The target was a thioesterase family protein from Synergistota.

Target sequence: MYHEIAISLRVRYSETDQMGIVYYANYLTWFEIGRTEYCRALGIPYTKWEEEGVLLPVVEASCRYLSPARYDDNLTVTTWVEEIKVSSMRFGYRIEREEDKKTLAEGTTRHAFVDKEGKLLRRKHPFYLWIQKLIEEK

Starting antibody Fv, numbered sequentially along each chain: VH: QITLKESGPTLVKPTQTLTLTCTFSGFPLSTLPIGVSWIRQPPGKALEWLASIFSNGIKEYNPSLKSRLTVTKDTSKNQVVLTMTNMDPVDTATYYCARESSFFPDYWGQGTLVTVSS VL: DIQMTQSPSSLSTSVGDRVTITCRASQDVRFALAWYQQKPGKAPKLLIYDKTKLQSGVASRFSGSGSGTDFTFTISSLQPEDVATYFCQQSADMVETFGQGTKLEIK

This is the structural model for those sequences.
């Protein structure tokens, strides 16, 4: 069982097409909000990663669109870490409409841990150890 | 305001098991990164971390003492309990509990002196 | 295991003086370094976390600096109430390790 962090957001008009249906790419922006708040809730916000000179480029992303989100929907974005390695980690995401509890989308992102020169981190960082503890169920 | 208080026996005989309770208030032990740590200080010596327990149930133990330590929590009572087996006179120390904020204990209890002697 | 070595072990100086205490780790501890004050008969108090960040409610005369393995704690102008033992602490490996302490006294 993963440690999950959930946040709420409301679909904005600017995120939709003429029929009020959310453009597919905005789901990836919602994933970003989710993982940003995930790290904040763990006490290791992205600003702390930046202070440490650790960058988190996305190297893979996936999104499965199950039902459309619409203008003014209230959404729950749930984020967890599925896997962490010394040089990378993968987040999982679930997006649900609050009114009917319907799952609208699921997805993942994989992030490399790199320094400012773009080189992979090769040694266990305290952030890696902290997150690894969270996904080792006890 | 945030407070923690240690309670338990002040005198323990060698080989006995020590049980200490940390009762805290002013913060919930319900969300990460919050935890509670146990740290001891022998008279005139350095602080020694013993164990931590976090809101999600993750536990950490000092590797040199791990076989003797158990930490548990009761979030409904705002309590964390430390058990240390096979006490020895060298374990005589002031025992503190402290709020752990992921990497650092930030608010400490007043401590309780535990003397181990026959 | 990460070892923490403080120097000096004791220090006696005058009110108003600049105080410097150093802490050396046996390996890189990144951000995971803190400084504590412990007055006689009292529990430790967190002063500096993440190497350089001042804890809320702590006087601005206290500061921390350094990186990697070498860290410095500074009191810019010693006050009478600063008589205490000061400790560094690391947690980079999820094991909390404290320095042996520096006892600060006033001449």
């Amino acid at each position: 069982m993963y440690h999950e962090i959930a946040i709420s957001l409301r679909v904005r008009y600017s995120e939709t097409d003429q029929m009020g249906i959310v453009y597919y790419a905005n789901y990836l922006t919602w994933f970003e909000i989710g993982r940003t708040e995930y790290c904040r809730a763990l006490g290791i916000p992205y600003t702390k990663w930046e202070e440490e000179g650790v960058l988190l480029p996305v190297v893979e992303a996936s999104c499965r669109y199950l039902s459309p989100a619409r203008y003014d929907d209230n959404l729950t974005v749930t984020t967890w870490v599925e896997e962490i390695k010394v040089s990378s980690m993968r987040f999982g995401y679930r997006i649900e409409r609050e009114e009917d509890k319907k799952t609208l989308a699921e997805g993942t992102t994989r992030h490399a841990f790199v320094d400012k020169e773009g080189k992979l981190l090769r040694r266990k960082h305290p952030f890696y150890l902290w997150i690894q503890k969270l996904i080792e169920e006890k | 305001q945030i407070t923690l208080k240690e309670s338990g026996p002040t005198l323990v005989k060698p080989t006995q098991t020590l049980t200490l309770t940390c009762t805290f208030s002013g913060f919930p032990l319900s969300t990460l990164p919050i935890g509670v740590s146990w740290i001891r200080q022998p008279p005139g010596k350095a602080l020694e971390w013993l164990a931590s327990i976090f809101s999600n149930g993750i536990k950490e133990y000092n590797p040199s003492l791990k076989s003797r330590l158990t930490v548990t929590k009761d979030t409904s009572k705002n309590q964390v309990v430390l058990t240390m087996t096979n006490m020895d006179p060298v374990d005589t120390a002031t025992y503190y509990c402290a709020r752990e904020s992921s990497f650092f204990p930030d608010y400490w209890g007043q401590g309780t002196l535990v003397t181990v002697s026959s | 295991d990460i070892q923490m070595t403080q120097s000096p072990s004791s220090l006696s100086t005058s009110v108003g003086d600049r105080v410097t205490i150093t802490c050396r780790a046996s390996q890189d501890v990144r951000f995971a370094l803190a400084w504590y004050q412990q007055k006689p008969g009292k529990a430790p108090k967190l002063l500096i976390y993440d190497k350089t960040k001042l804890q809320s409610g702590v006087a601005s005369r206290f500061s921390g600096s350094g990186s990697g393995t070498d860290f410095t704690f500074t009191i810019s102008s010693l006050q009478p109430e600063d008589v205490a033992t000061y400790f560094c602490q690391q947690s980079a490996d999820m094991v909390e390790t404290f320095g042996q302490g520096t006892k600060l006294e006033i001449k």

Every structure and every effect on binding described here was computed, not measured.

The first variant changed heavy-chain Pro33 to Ala in CDR-H1. Should the binder carry it, affinity was predicted to fall sharply. Proline had rested against the target's Leu42 and Gly43, and with alanine no reliable complex emerged. The ring may have supplied both contact surface and loop rigidity.

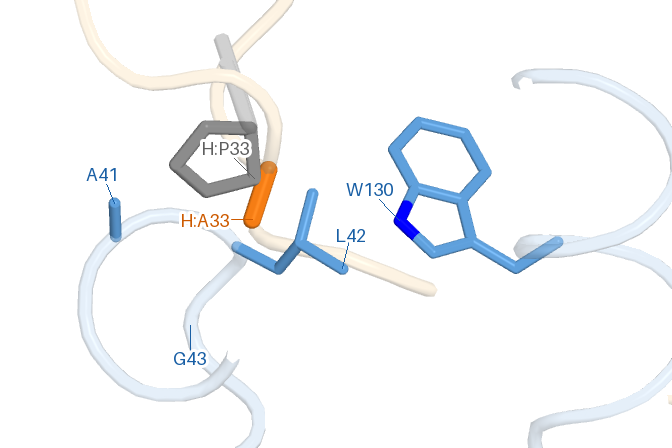
Heavy-chain Pro33 to Ala, with the old side chain gray, the new one orange, and target residues including Leu42 and Gly43 blue. Dashes in these pictures mark polar contacts in a single prediction; the discussion ignores those that don't recur across predictions.

As a result of changing heavy-chain Leu32 to Met, predicted affinity dropped steeply. This CDR-H1 leucine had nestled against the target's His3 and Leu134. Methionine is also hydrophobic, yet it left the binder's placement uncertain, suggesting that leucine's branched shape mattered.

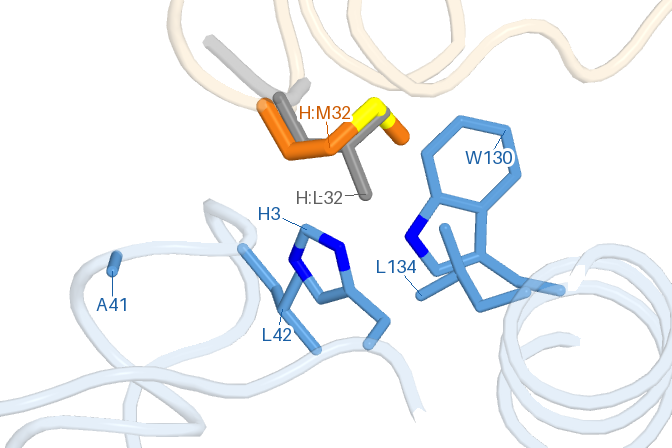
Heavy-chain Leu32 to Met, beside target His3 and Leu134.

Heavy-chain Pro33 to Thr, when placed in the working design, shifted predicted binding far in the unfavorable direction. Like alanine, threonine gave no dependable model, which pointed again to a need for proline beside the target's Leu42 and Gly43.

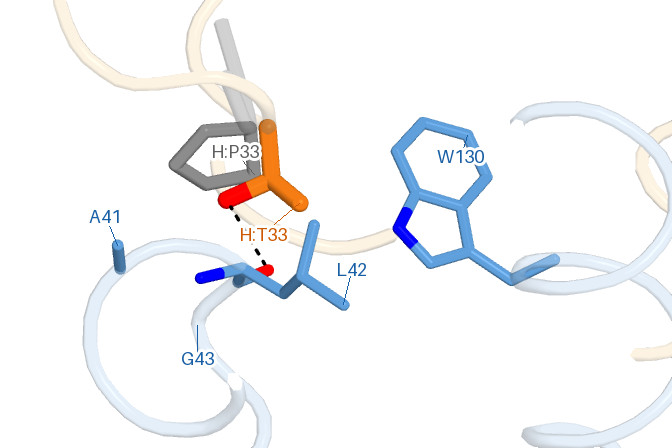
Heavy-chain Pro33 to Thr, beside target Leu42 and Gly43.

With heavy-chain Ser102 changed to Gln in CDR-H3, affinity was expected to hold about steady. Both side chains touched the target's Trp130. Nearby, heavy-chain Leu32 traded target His3 for Trp130, heavy-chain Phe103 traded target Ile44 for Phe127, and heavy-chain Pro33 lost target Leu42. Gains and losses may have cancelled, and serine stayed.

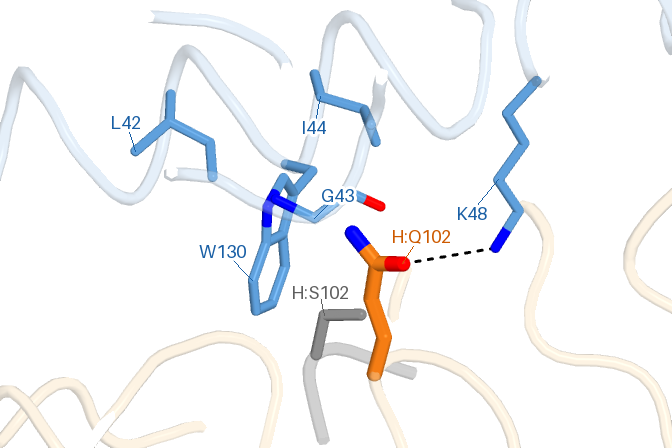
Heavy-chain Ser102 to Gln, with target Leu42, Ile44 and Trp130.

Changing light-chain Asp50 to Leu caused a large decrease in computed affinity. This CDR-L2 aspartate had formed a salt bridge with the target's Lys48. Leucine offers no charge to pair with lysine, a likely reason the binder could no longer be placed with confidence.

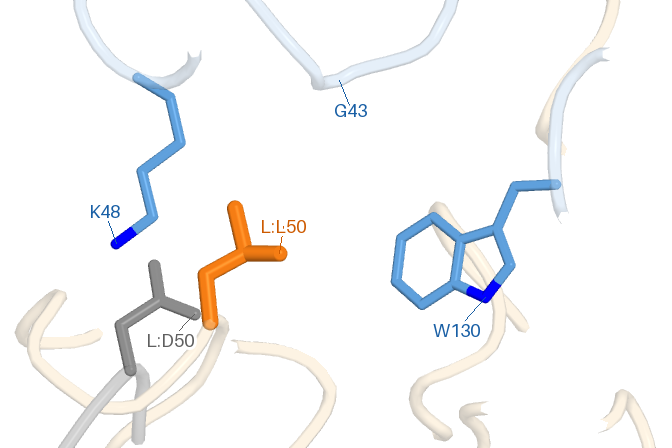
Light-chain Asp50 to Leu, near target Lys48.

Light-chain Phe31 to Tyr, introduced into CDR-L1, made modelled binding much less favorable. Phenylalanine had sat among the target's Lys48, Glu52, His125, Pro126 and Phe127, with a backbone hydrogen bond to Glu52. Tyrosine yielded no trustworthy arrangement, perhaps because this snug site could not accommodate an extra hydroxyl.

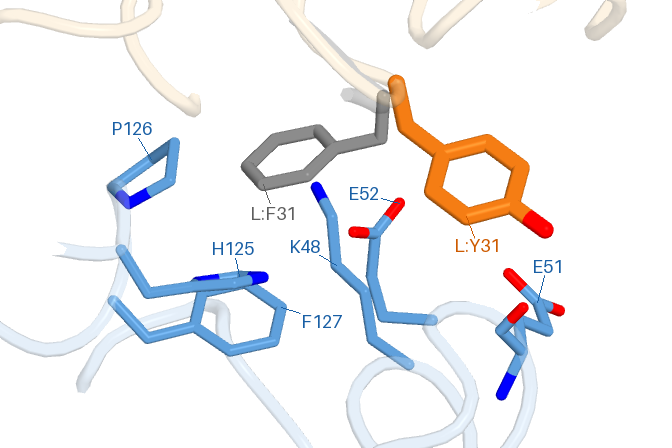
Light-chain Phe31 to Tyr, overlaid on the earlier design's pose among target Lys48, Glu52 and Phe127.

Should the binder carry heavy-chain Ile58 to Val, its affinity was predicted to rise. Valine is one carbon smaller, but at this CDR-H2 position it met the same target residues, Lys133 and Leu134, so the contacts did not explain the gain. This variant became the working design.

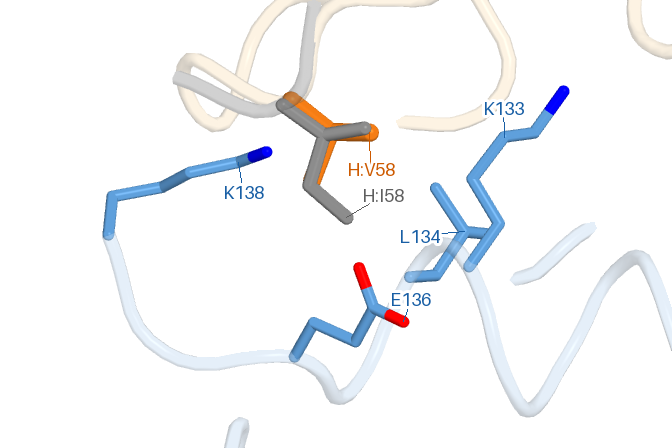
Heavy-chain Ile58 to Val, beside target Lys133 and Leu134.

As a result of changing heavy-chain Ser102 to Val, expected affinity decreased. Valine still touched the target's Trp130, and heavy-chain Leu32 now reached it too. However, that leucine lost target Leu42, light-chain Met94 lost target Pro126, and heavy-chain Asn56 lost a hydrogen bond to the backbone of target Leu134. The branched side chain may have nudged the wider interface out of register.

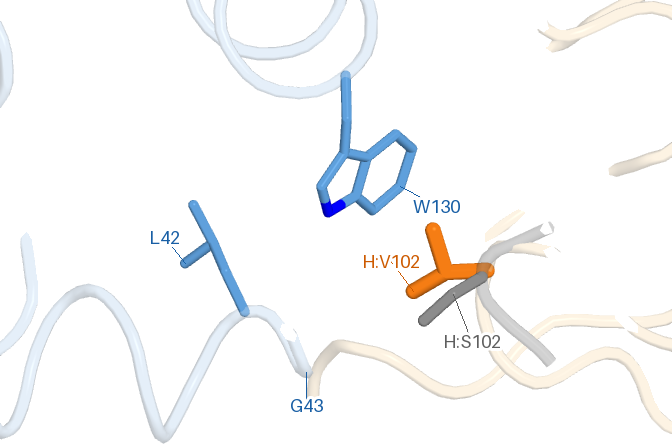
Heavy-chain Ser102 to Val, with target Leu42 and Trp130.

Heavy-chain Leu32 to Met, placed this time in the working design carrying Val58, shifted predicted binding sharply for the worse. Leucine had been touching the target's His3, Leu42 and Leu134, whereas the more flexible methionine again left the complex unresolved.

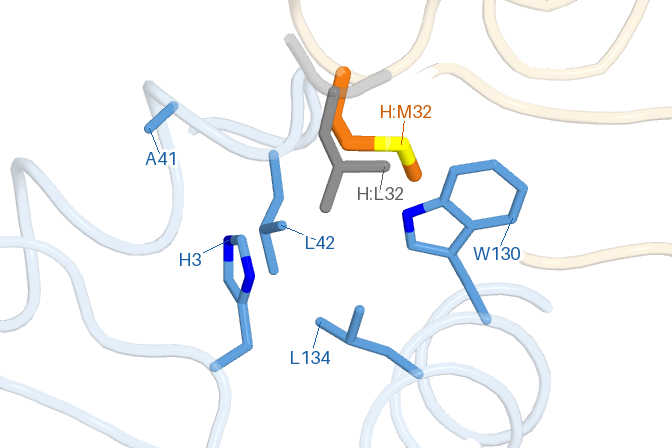
Heavy-chain Leu32 to Met, with target His3, Leu42 and Leu134.

With heavy-chain Val58 changed to Glu, affinity was expected to fall a long way. Valine had lain against the target's Lys133 and Leu134, and glutamate produced no convincing fit. A nearby lysine can look like an invitation for an acid, but this position probably needed nonpolar contact with the leucine and the lysine's hydrocarbon stem.

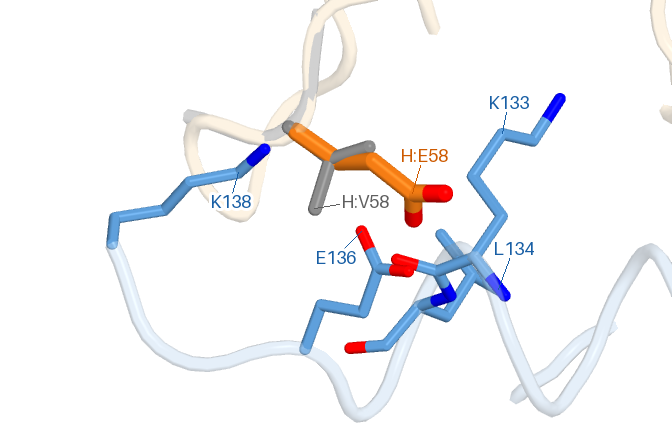
Heavy-chain Val58 to Glu, overlaid on the earlier design's pose beside target Lys133 and Leu134.

Changing light-chain Phe31 to Met greatly reduced computed affinity. The ring's contacts with target Lys48, Glu52 and His125 through Phe127 gave way to an uncertain placement. Together with the tyrosine result, this suggested a site suited to a flat, nonpolar ring of just phenylalanine's size.

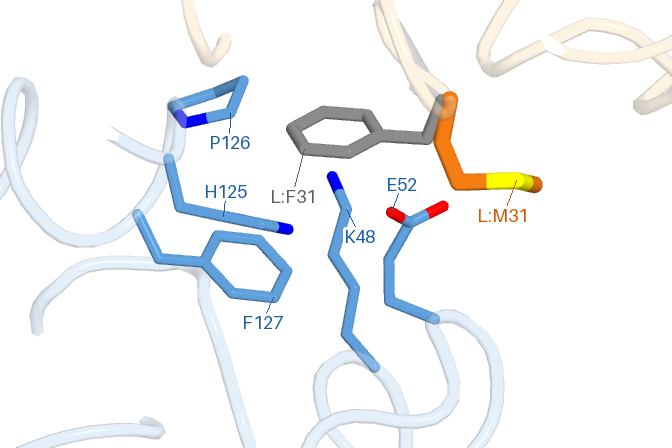
Light-chain Phe31 to Met, overlaid on the earlier design's pose among target Glu52, Pro126 and Phe127.

Light-chain Arg30 to Asn, when placed in the working design, weakened predicted binding severely. This CDR-L1 arginine had stretched along the target's His125 and Pro126. No reliable complex emerged with asparagine, which may have been too short to cover that surface.

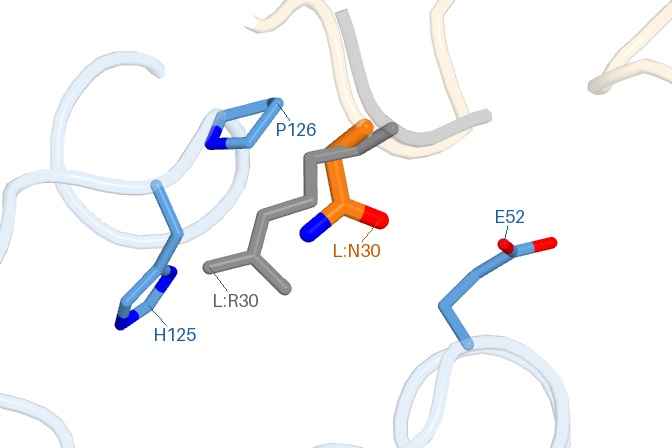
Light-chain Arg30 to Asn, near target Glu52, His125 and Pro126.

Should the binder carry light-chain Arg30 to Tyr, its affinity was predicted to rise sharply. Tyrosine kept the contacts with target His125 and Pro126 and also leaned on Glu52. Aromatic rings often sit well against histidine and proline, so broad coverage plausibly mattered more here than positive charge. The gain came even though heavy-chain Pro33 lost target Gly43 and light-chain Lys53 lost its salt bridge to target Glu51. The change joined heavy-chain Val58 in the working design.

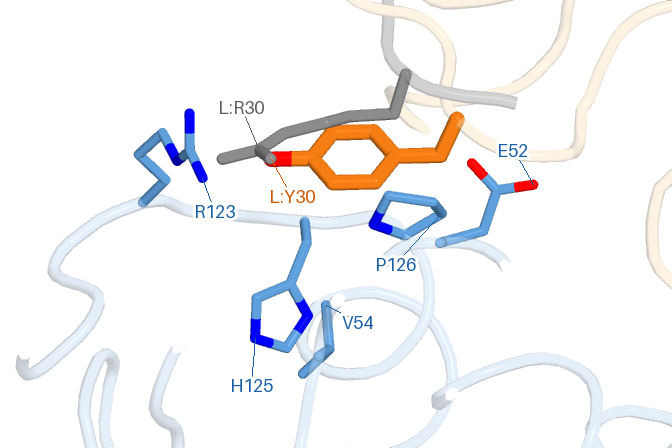
Light-chain Arg30 to Tyr, near target Glu52, His125 and Pro126.

After light-chain Asp93 was changed to Asn, computed affinity roughly held. Either residue only grazed the target's Leu129 from CDR-L3, so the charge seemed to matter little. Heavy-chain Phe103 lost its contact with target Pro126, and the change was not kept.

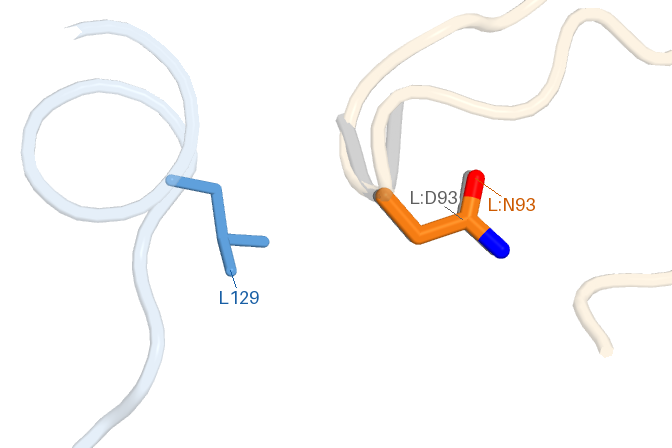
Light-chain Asp93 to Asn, near target Leu129.

Heavy-chain Phe54 to Asn, introduced into CDR-H2, moved modelled binding far in the unfavorable direction. Phenylalanine had pressed against the target's Trp130, while asparagine left the binder without a convincing position. A small polar amide was probably a poor substitute for contact between aromatic rings.

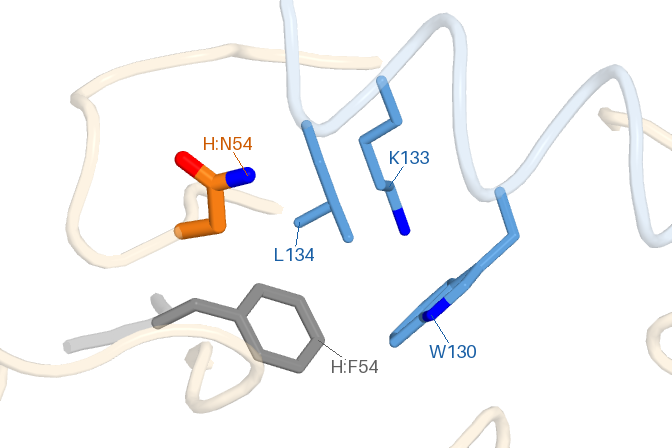
Heavy-chain Phe54 to Asn, with target Trp130, Lys133 and Leu134.

With heavy-chain Phe54 changed to Tyr, affinity was expected to stay about level. Tyrosine preserved the contact with target Trp130, supporting the idea that the ring was what counted. The hydroxyl was tolerated here, unlike at light-chain position 31, but offered no clear benefit, so phenylalanine stayed.

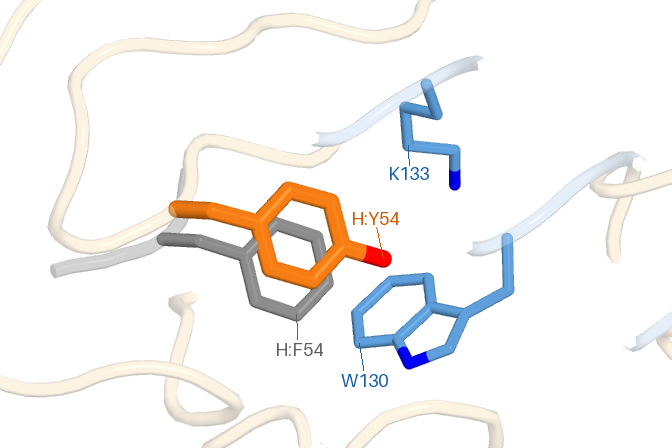
Heavy-chain Phe54 to Tyr, with target Trp130 and Lys133.

The best design overall combined heavy-chain Ile58 to Val with light-chain Arg30 to Tyr. It had a confidently modelled interface and was predicted to bind far better than the starting antibody.

Final sequence: VH: QITLKESGPTLVKPTQTLTLTCTFSGFPLSTLPIGVSWIRQPPGKALEWLASIFSNGVKEYNPSLKSRLTVTKDTSKNQVVLTMTNMDPVDTATYYCARESSFFPDYWGQGTLVTVSS VL: DIQMTQSPSSLSTSVGDRVTITCRASQDVYFALAWYQQKPGKAPKLLIYDKTKLQSGVASRFSGSGSGTDFTFTISSLQPEDVATYFCQQSADMVETFGQGTKLEIK

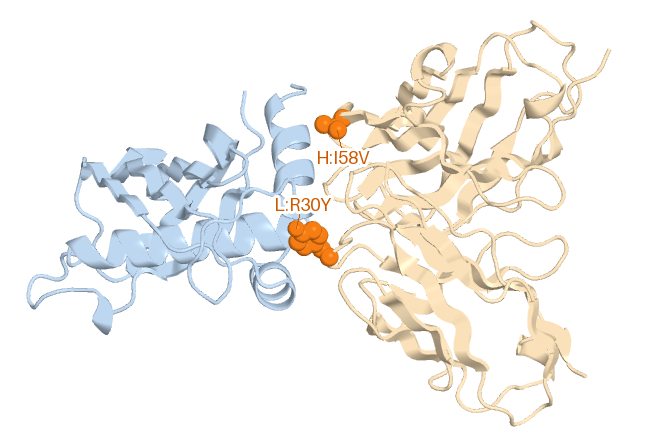
The whole final complex, with the target pale blue, the binder pale orange, and the side chains that differ from the start as orange spheres.

For this target, the predictions favored close-fitting aromatic and nonpolar side chains on two patches. Around target Glu52 and His125 through Phe127, they preferred tyrosine at light-chain position 30 and phenylalanine at 31. Around target Leu42, Trp130, Lys133 and Leu134, they preferred heavy-chain Leu32 and Pro33, an aromatic ring at 54 and a small nonpolar valine at 58. Heavy-chain position 102 did better with polar serine or glutamine than with valine, and light-chain Asp50 was favored opposite target Lys48.

Heavy-chain Phe103 and light-chain Met94 also touched target Trp130 in the final model, while heavy-chain Glu60 and light-chain Lys51 formed salt bridges with target Lys133 and Glu52, respectively, though none of these positions was varied.

The predictions argued against replacing broad contact residues with asparagine, putting an acid at heavy-chain position 58, or making the partner of target Lys48 hydrophobic. They also disfavored even conservative-looking changes at heavy-chain Leu32 and light-chain Phe31, where exact shape appeared to matter.